User: A phenylalanine, the site's only aromatic residue, sits on a strand of archaeal nascent polypeptide-associated complex protein. How does this minibinder meet that target?

Target: MKLGDRQARRMMERMGINMKEMPGVEEVIIRTAEKEIHIRNAAVSEVNAQGNRVFQVVGEVEEVARERKTFSDEDILLVQQQANVTREKAIAALEEAEGEVARAILKLTS

Starting binder: MSRRERFRARLYRLAGIIYVAPRGDIDPNSEVRFVEIADNILAMFVRDKNGQAVVYIQEASDDDQ

A model of the two together, with the target as the first chain:
């Protein structure tokens, strides 16, 4: 939170925003299928704005890129069913499509 | 507009409100990047005017589906 603390707090209250800092947080780690993102020295706040809950994280972002998207057995089955192909062909198409199911199906049916 | 596009747009608007009016605190030249953490959790990455990374994370509500 940028502060101007009294001015900012008054403005947020007028807009119906409730912000509460989460003490003791040192790092936030976000893991996805493609990457891992680390936010160090993180200042985290939970914000309620107009019925929406949002977390604000301010810090030093470091990203570790993973090589490629992966795909699950569920994705494989979907490609098999939609494109009417064997499991092996579905896997090959998903690898070529970098895990994108719709693109894999399109390649197999066009 | 897809559910994902609507979710992204809402988080962007909320971030502007949260970062306090006036809405000049986010760098207007900042690239806005979205990361889907899970099917119903979205993270939005921006930078403020000082170059500091600011990340907004929101869980979708049932109303978003």
């Amino acid at each position: 939170m940028k502060l101007g603390d009294r001015q900012a707090r008054r403005m947020m209250e007028r807009m119906g925003i409730n912000m509460k800092e989460m003490p003791g947080v040192e790092e936030v780690i976000i893991r996805t299928a493609e990457k891992e993102i680390h936010i160090r020295n993180a200042a985290v706040s939970e914000v309620n704005a107009q019925g929406n809950r949002v977390f604000q994280v301010v810090g030093e972002v470091e990203e570790v890129a993973r090589e490629r998207k992966t795909f699950s057995d569920e994705d494989i089955l979907l490609v098999q069913q939609q494109a009417n192909v064997t499991r092996e062909k579905a896997i090959a198409a998903l690898e070529e499509a970098e895990g994108e199911v719709a693109r894999a199906i399109l390649k197999l049916t066009s | 507009m897809s559910r994902r596009e609507r979710f992204r747009a809402r988080l962007y608007r909320l971030a502007g409100i949260i970062y306090v009016a006036p809405r000049g605190d986010i760098d207007p030249n900042s690239e806005v990047r979205f990361v889907e953490i899970a099917d119903n959790i979205l993270a939005m990455f921006v930078r403020d005017k000082n170059g500091q990374a600011v990340v907004y994370i929101q869980e979708a509500s049932d109303d978003d589906q």

Expert: The binder's third strand pairs with that strand through backbone hydrogen bonds to target Phe55, Val57 and Gly59. Its helix lies against target Val47, Asn52 and Val54, while its other strands cover target Ile30, Ile37 and Val61. All structures and binding effects here are computed, not measured, and may be mistaken. Residues are the binder's unless marked as the target's, and the best design so far is the reference.

User: What does I17M+D25L+A53E+Y56W do?

Expert: It is predicted to be harmless but no better, so the start remains the reference. Trp56 keeps tyrosine's packing on target Val54 and Gln56 without its hydrogen bond, and Glu53 loses the backbone bond to target Gly59. A new salt bridge from Glu59 to target Arg53 may compensate.

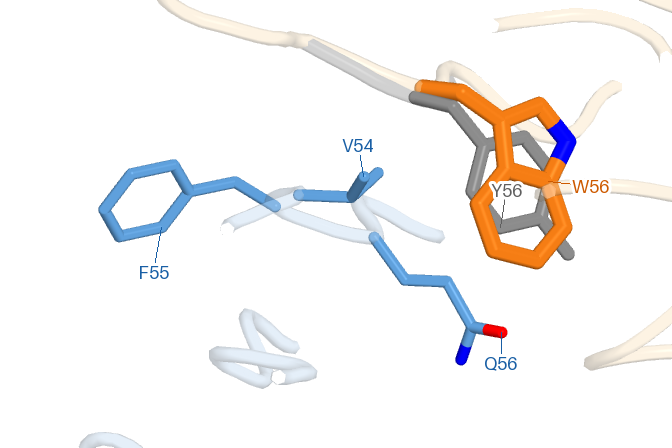
Y56W beside target Val54, Phe55 and Gln56, with the old side chain gray, the new orange and the target blue. Throughout, dashed lines are the polar contacts of just the one model drawn; the discussion ignores those that don't recur across predictions.

User: And I17L+P22S?

Expert: Predicted affinity is higher, making this the reference. Leu17 keeps target Gln50 but leaves target Ile17, Ser22 grazes target Met12, Met19 and Gln56, and Leu14 gains target Val54. Replacing proline may relax the helix, though neither mutation is tested alone.

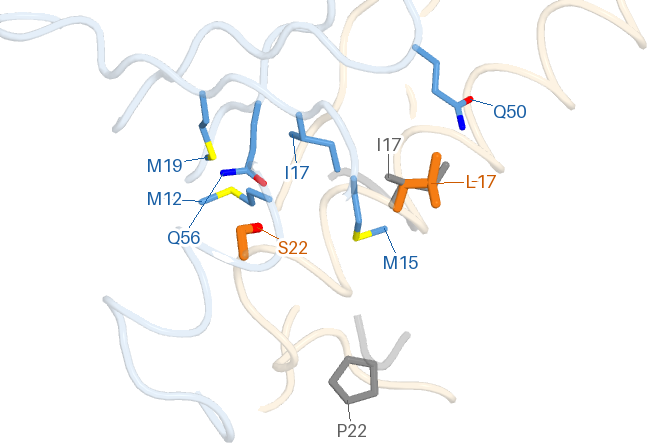
I17L and P22S with target Met12, Ile17, Met19 and Gln50.

User: How about L11M+I57L?

Expert: This candidate comes out far behind in the prediction. Met11 loses a faint contact with target Val54, while Leu57 keeps its backbone bond to target Phe55 and adds packing there. The contacts hardly explain the drop; isoleucine's branched shape may suit the strand better.

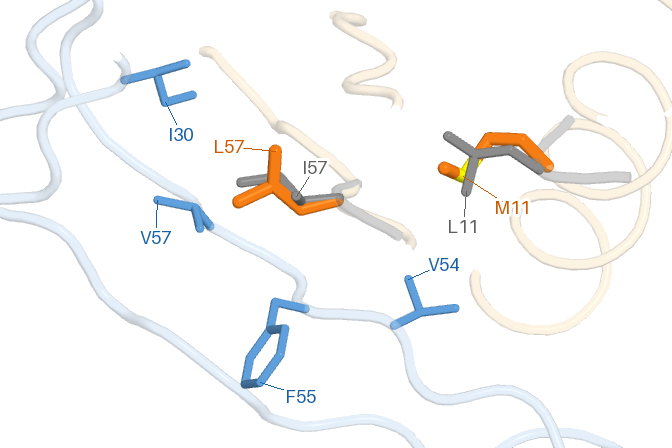
I57L and L11M with target Ile30, Val54 and Phe55.

User: What happens with L17R+F45R+Y56W?

Expert: It underperforms badly in silico, with no reliable binding arrangement. Phe45 normally covers target Ile37 and Val61, a greasy patch that probably suits arginine poorly, although the other mutations may contribute.

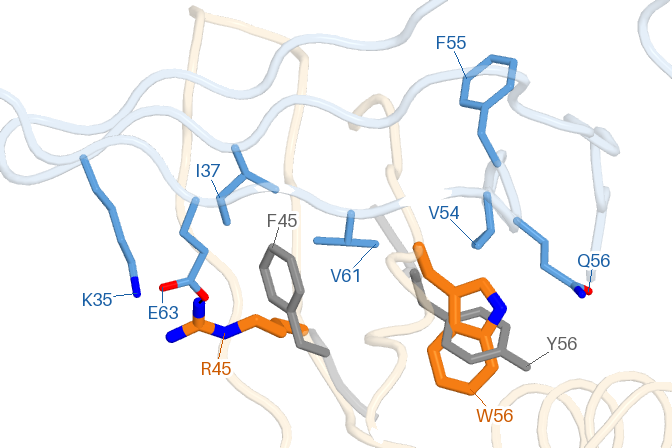
Y56W and F45R with target Ile37, Val54, Gln56 and Val61.

User: Next, L11M+L14H+E36M?

Expert: Predicted affinity is much lower, and the binder's placement becomes uncertain. In the reference, Leu14 rests on target Ala49, Asn52 and Val54, where polar histidine may fit poorly. Positions 11 and 36 have only glancing contacts to lose.

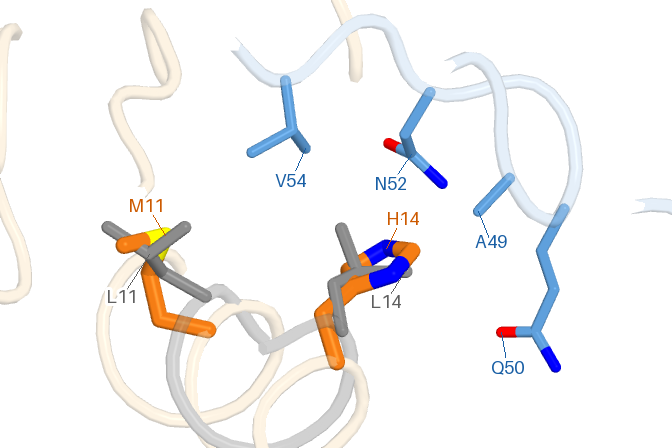
L14H and L11M, overlaid on the earlier pose, near target Ala49, Asn52 and Val54.

User: What about R23L+I37Y?

Expert: The pair is predicted to be harmful. Leu23 finds new contacts with target Ala8 and Met11, but Tyr37 trades target Ile30 for Arg31, and Ile18 loses target Val54. The ring may be too bulky for isoleucine's place.

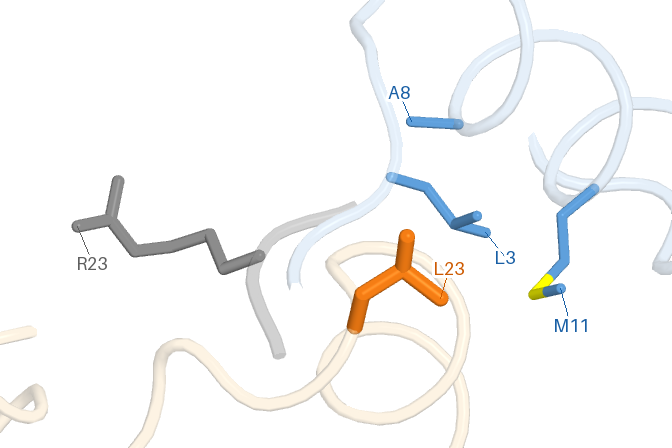
R23L near target Leu3, Ala8 and Met11, with the old binder overlaid on the new pose.

User: How does R23G+Q52R+Q58M+S61N fare?

Expert: It outperforms the reference in silico and replaces it. Met58 swaps glutamine's hydrogen bond to target Asn52 for packing and stays on target Val54, plausibly a better nonpolar match. Arg52 keeps target Val58 but loses Gly59, while Gly23 and Asn61 contribute little direct contact. No single mutation can take the credit.

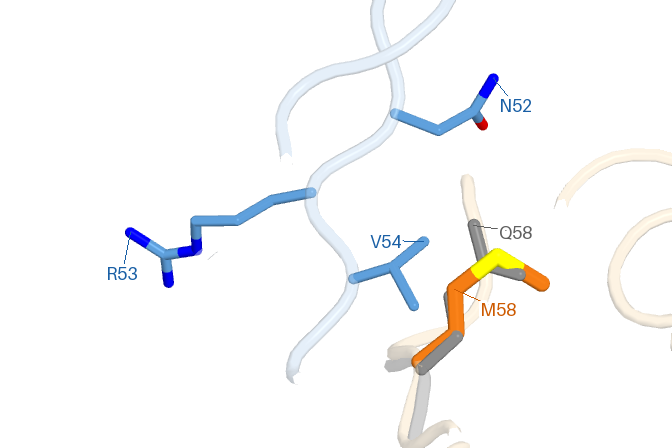
Q58M with target Asn52, Arg53 and Val54.

User: And A21T+A53R+Y56D+M58Y?

Expert: The candidate falls far behind in the prediction, without a trustworthy docked structure. Ala21 and Ala53 normally fit against target Met12 and Val61, so larger side chains may crowd them. Aspartate also cannot reproduce Tyr56's broad cover of target Val54 and Gln56.

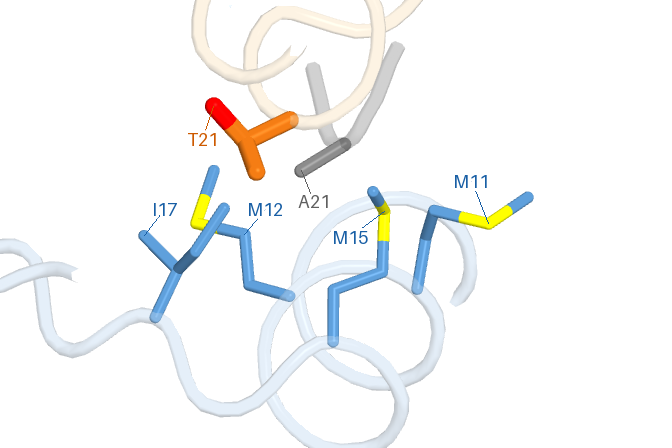
A21T, overlaid on the earlier pose, among target Met11, Met12 and Met15.

User: What comes of Y19S+V20Y+D48N?

Expert: These are predicted to be helpful, and all join the reference. Val20 only brushes target Met11 and Met15, whereas Tyr20 packs against both. Flexible methionines accommodate aromatic rings well, making this the likeliest explanation, since contacts at 19 and 48 are unchanged.

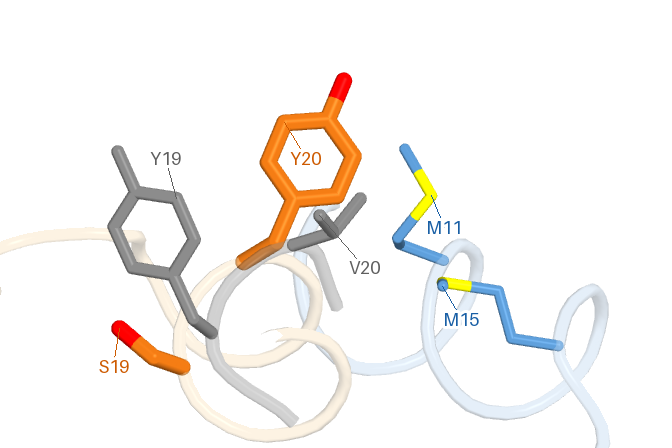
V20Y and Y19S with target Met11 and Met15.

User: Then R10S+Y20I+R33D?

Expert: Predicted affinity is lower. Ser10 drops arginine's hydrogen bond to target Asn52, Ile20 no longer reaches the target methionines, and Asp33 forfeits the salt bridge to target Glu63. Each loss could matter.

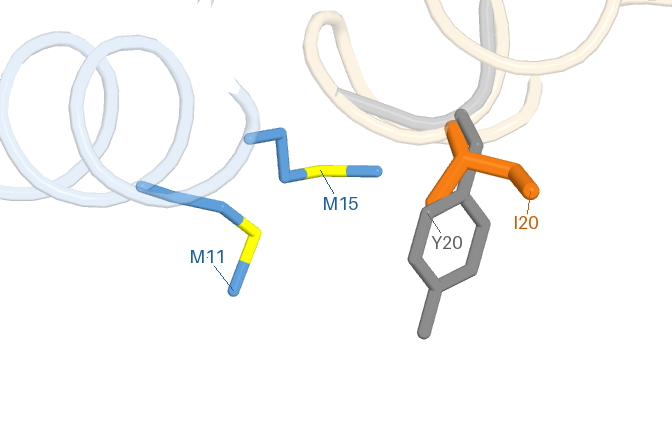
Y20I beside target Met11 and Met15.

User: How about I37Y+A53G+M58D?

Expert: In silico, it underperforms by a wide margin. Tyr37 again leaves target Ile30, Gly53 keeps its backbone bond but has no methyl for target Val61, and Asp58 only skims target Val54. A new backbone bond from Glu59 to target Arg53 apparently cannot offset the lost packing.

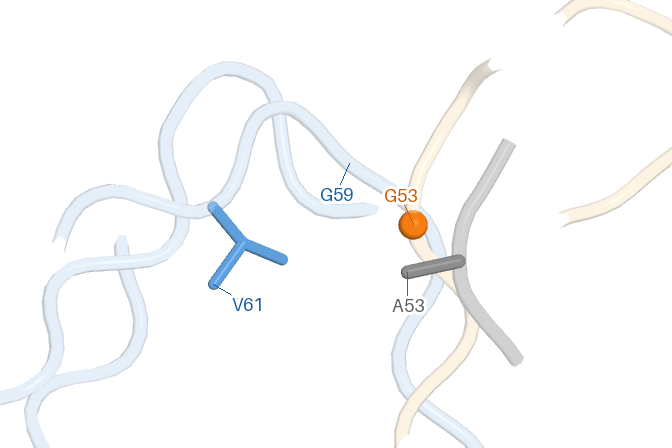
A53G with target Gly59 and Val61.

User: What does L14D+L17Y+R33M+N61L do?

Expert: It is predicted to be very harmful, leaving the binding mode unresolved. Asp14 puts charge where leucine meets target Gln50 and Asn52. Met33 cannot form the salt bridge, nor Leu61 the side-chain hydrogen bond that Asn61 now offers target Asn52. The cause may be shared.

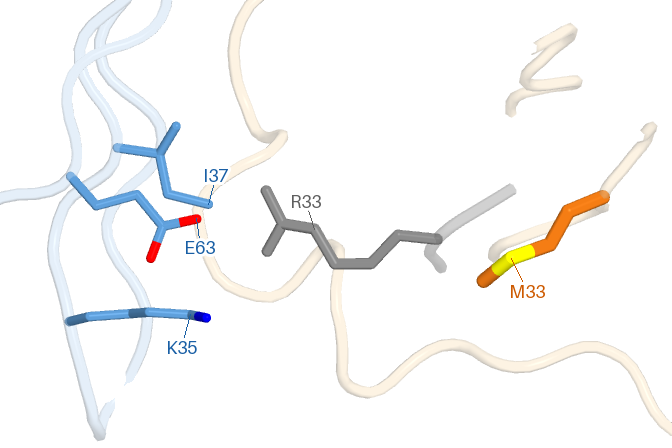
R33M, overlaid on the earlier pose, near target Lys35, Ile37 and Glu63.

User: And R33H+V54Y+V55I+I57L?

Expert: This comes out well behind in the prediction. Ile55 and Leu57 add packing on target Val57 and Phe55, but His33 loses target Glu63, Tyr54 loses target Gln56, and Phe45 shifts from target Val61 to Ile30. Reshaping the paired strand may disturb its neighbors.

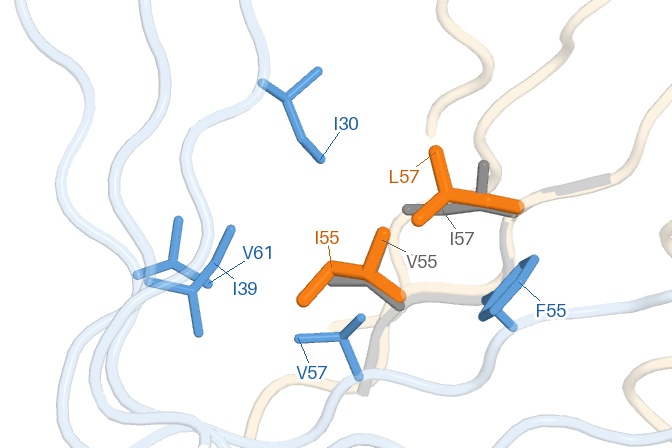
V55I and I57L with target Ile39, Phe55 and Val57.

User: What about L17R+R52E?

Expert: Predicted affinity is about level, so the reference stays. Leu17, by now resting on target Met15 and Ile17, gives way to an arginine that bonds to target Met15's backbone and lies against target Gln50. Glu52 keeps target Val58 but loses a bond to target Asn41's backbone. Either both positions are tolerant or the effects cancel.

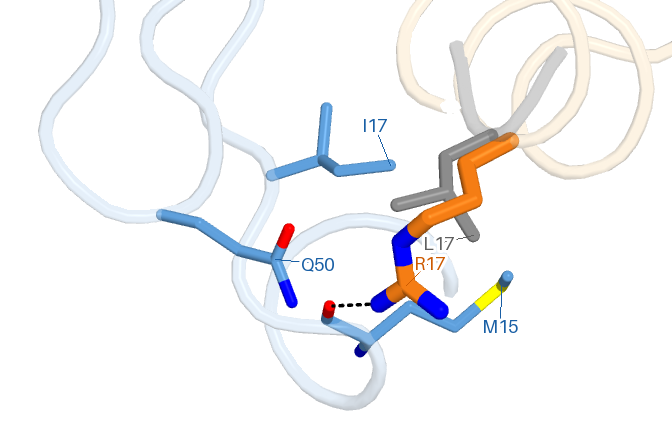
L17R with target Met15, Ile17 and Gln50.

User: How does R10D+L11V+L14M+I57M fare?

Expert: It underperforms in silico. Asp10 loses the bond to target Asn52, Met14 lets go of target Gln50, and Tyr20 slips off target Met11. Met57 adds packing on target Ile30 and Phe55, but again extra contact there accompanies a poorer result.

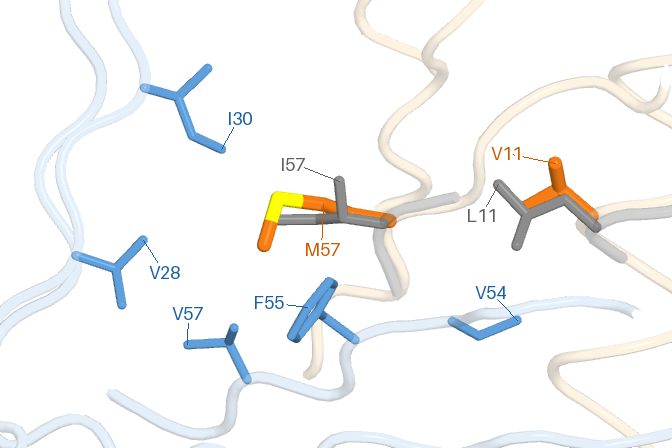
I57M and L11V with target Ile30, Val54 and Phe55.

User: Next, L17W+R33Y+V55K?

Expert: Predicted affinity drops sharply, and no convincing complex emerges. Val55 normally sits against target Ile39 within the strand pairing, where burying a lysine would probably be costly. Tyr33 also gives up the charge facing target Glu63.

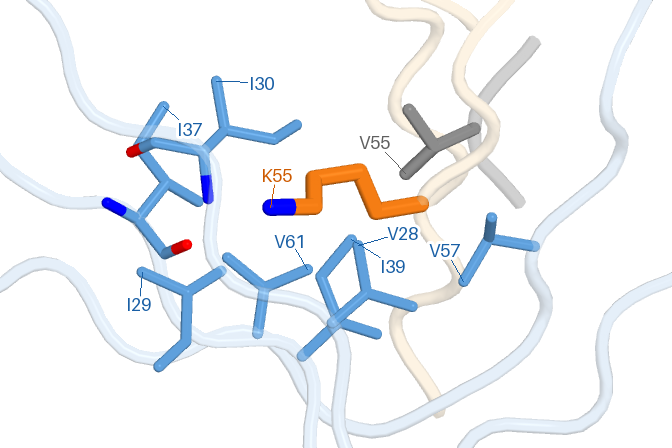
V55K, overlaid on the earlier pose, among target Ile30, Ile39 and Val57.

User: And L14Y+I18V+R33A+V55W?

Expert: The set is predicted to be strongly harmful, with no dependable placement. Tryptophan may overfill Val55's space, Val18 has less reach toward target Val47 and Val54, and Ala33 cannot form a salt bridge. Their effects cannot be separated from that of Tyr14.

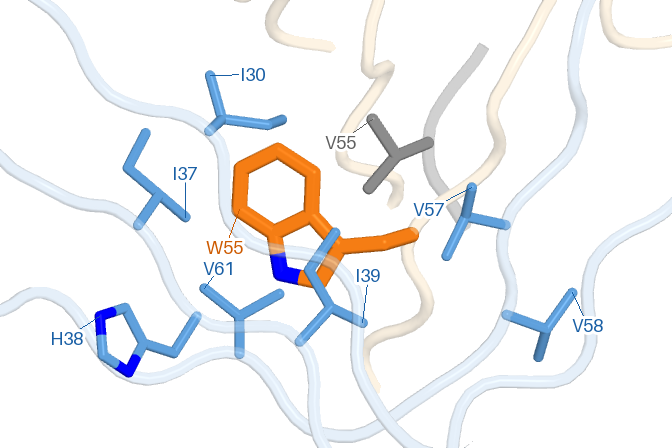
V55W, overlaid on the earlier pose, among target Ile30, Ile37, Ile39 and Val57.

User: What happens with L14Y+V54Y?

Expert: It lands far behind in the prediction. Tyr14 gains target Ala49 and a hydrogen bond to target Asn52, yet Tyr54 loses target Gln56. Leu17, Val35 and Met58 also lose packing, suggesting that the rings displace the surrounding interface.

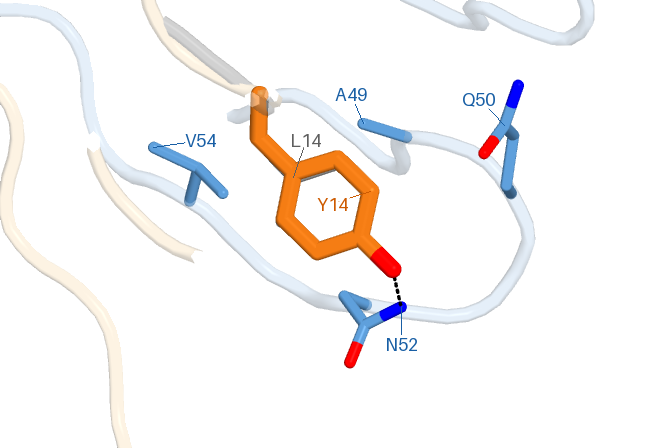
L14Y with target Ala49, Gln50, Asn52 and Val54.

User: Which design is best overall, and what does this target want?

Expert: The best carries I17L+Y19S+V20Y+P22S+R23G+D48N+Q52R+Q58M+S61N. Its predicted affinity is far higher than the start's, and its modelled interface is confident.

Final binder: MSRRERFRARLYRLAGLISYASGGDIDPNSEVRFVEIADNILAMFVRNKNGRAVVYIMEANDDDQ

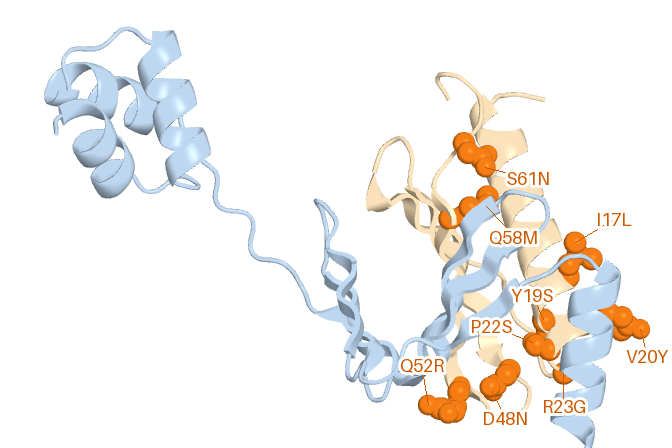
The final complex, with the target pale blue, the binder pale orange and changed side chains as orange spheres.

The predictions favor a binder strand paired with target Phe55, Val57 and Gly59, carrying small Ala53 and branched Val54, Val55 and Ile57, with an aromatic at 56 and Met58 over target Val54. Beside it, Val35, Ile37 and Phe45 cover the target's nonpolar sheet. On the helix, they favor Leu14, Ile18 and a ring at 20 reaching target Met11 and Met15, while position 17 seems more permissive. At the edges, Arg10 bonds to target Asn52 and Arg33 pairs with target Glu63.

Because the mutations come in groups, these preferences are inferences. The predictions disfavor charge at 45, 55, 56 or 58, tyrosine at 14, 37 or 54, and losing Arg33, and a new contact seems a poor trade when it unsettles existing packing.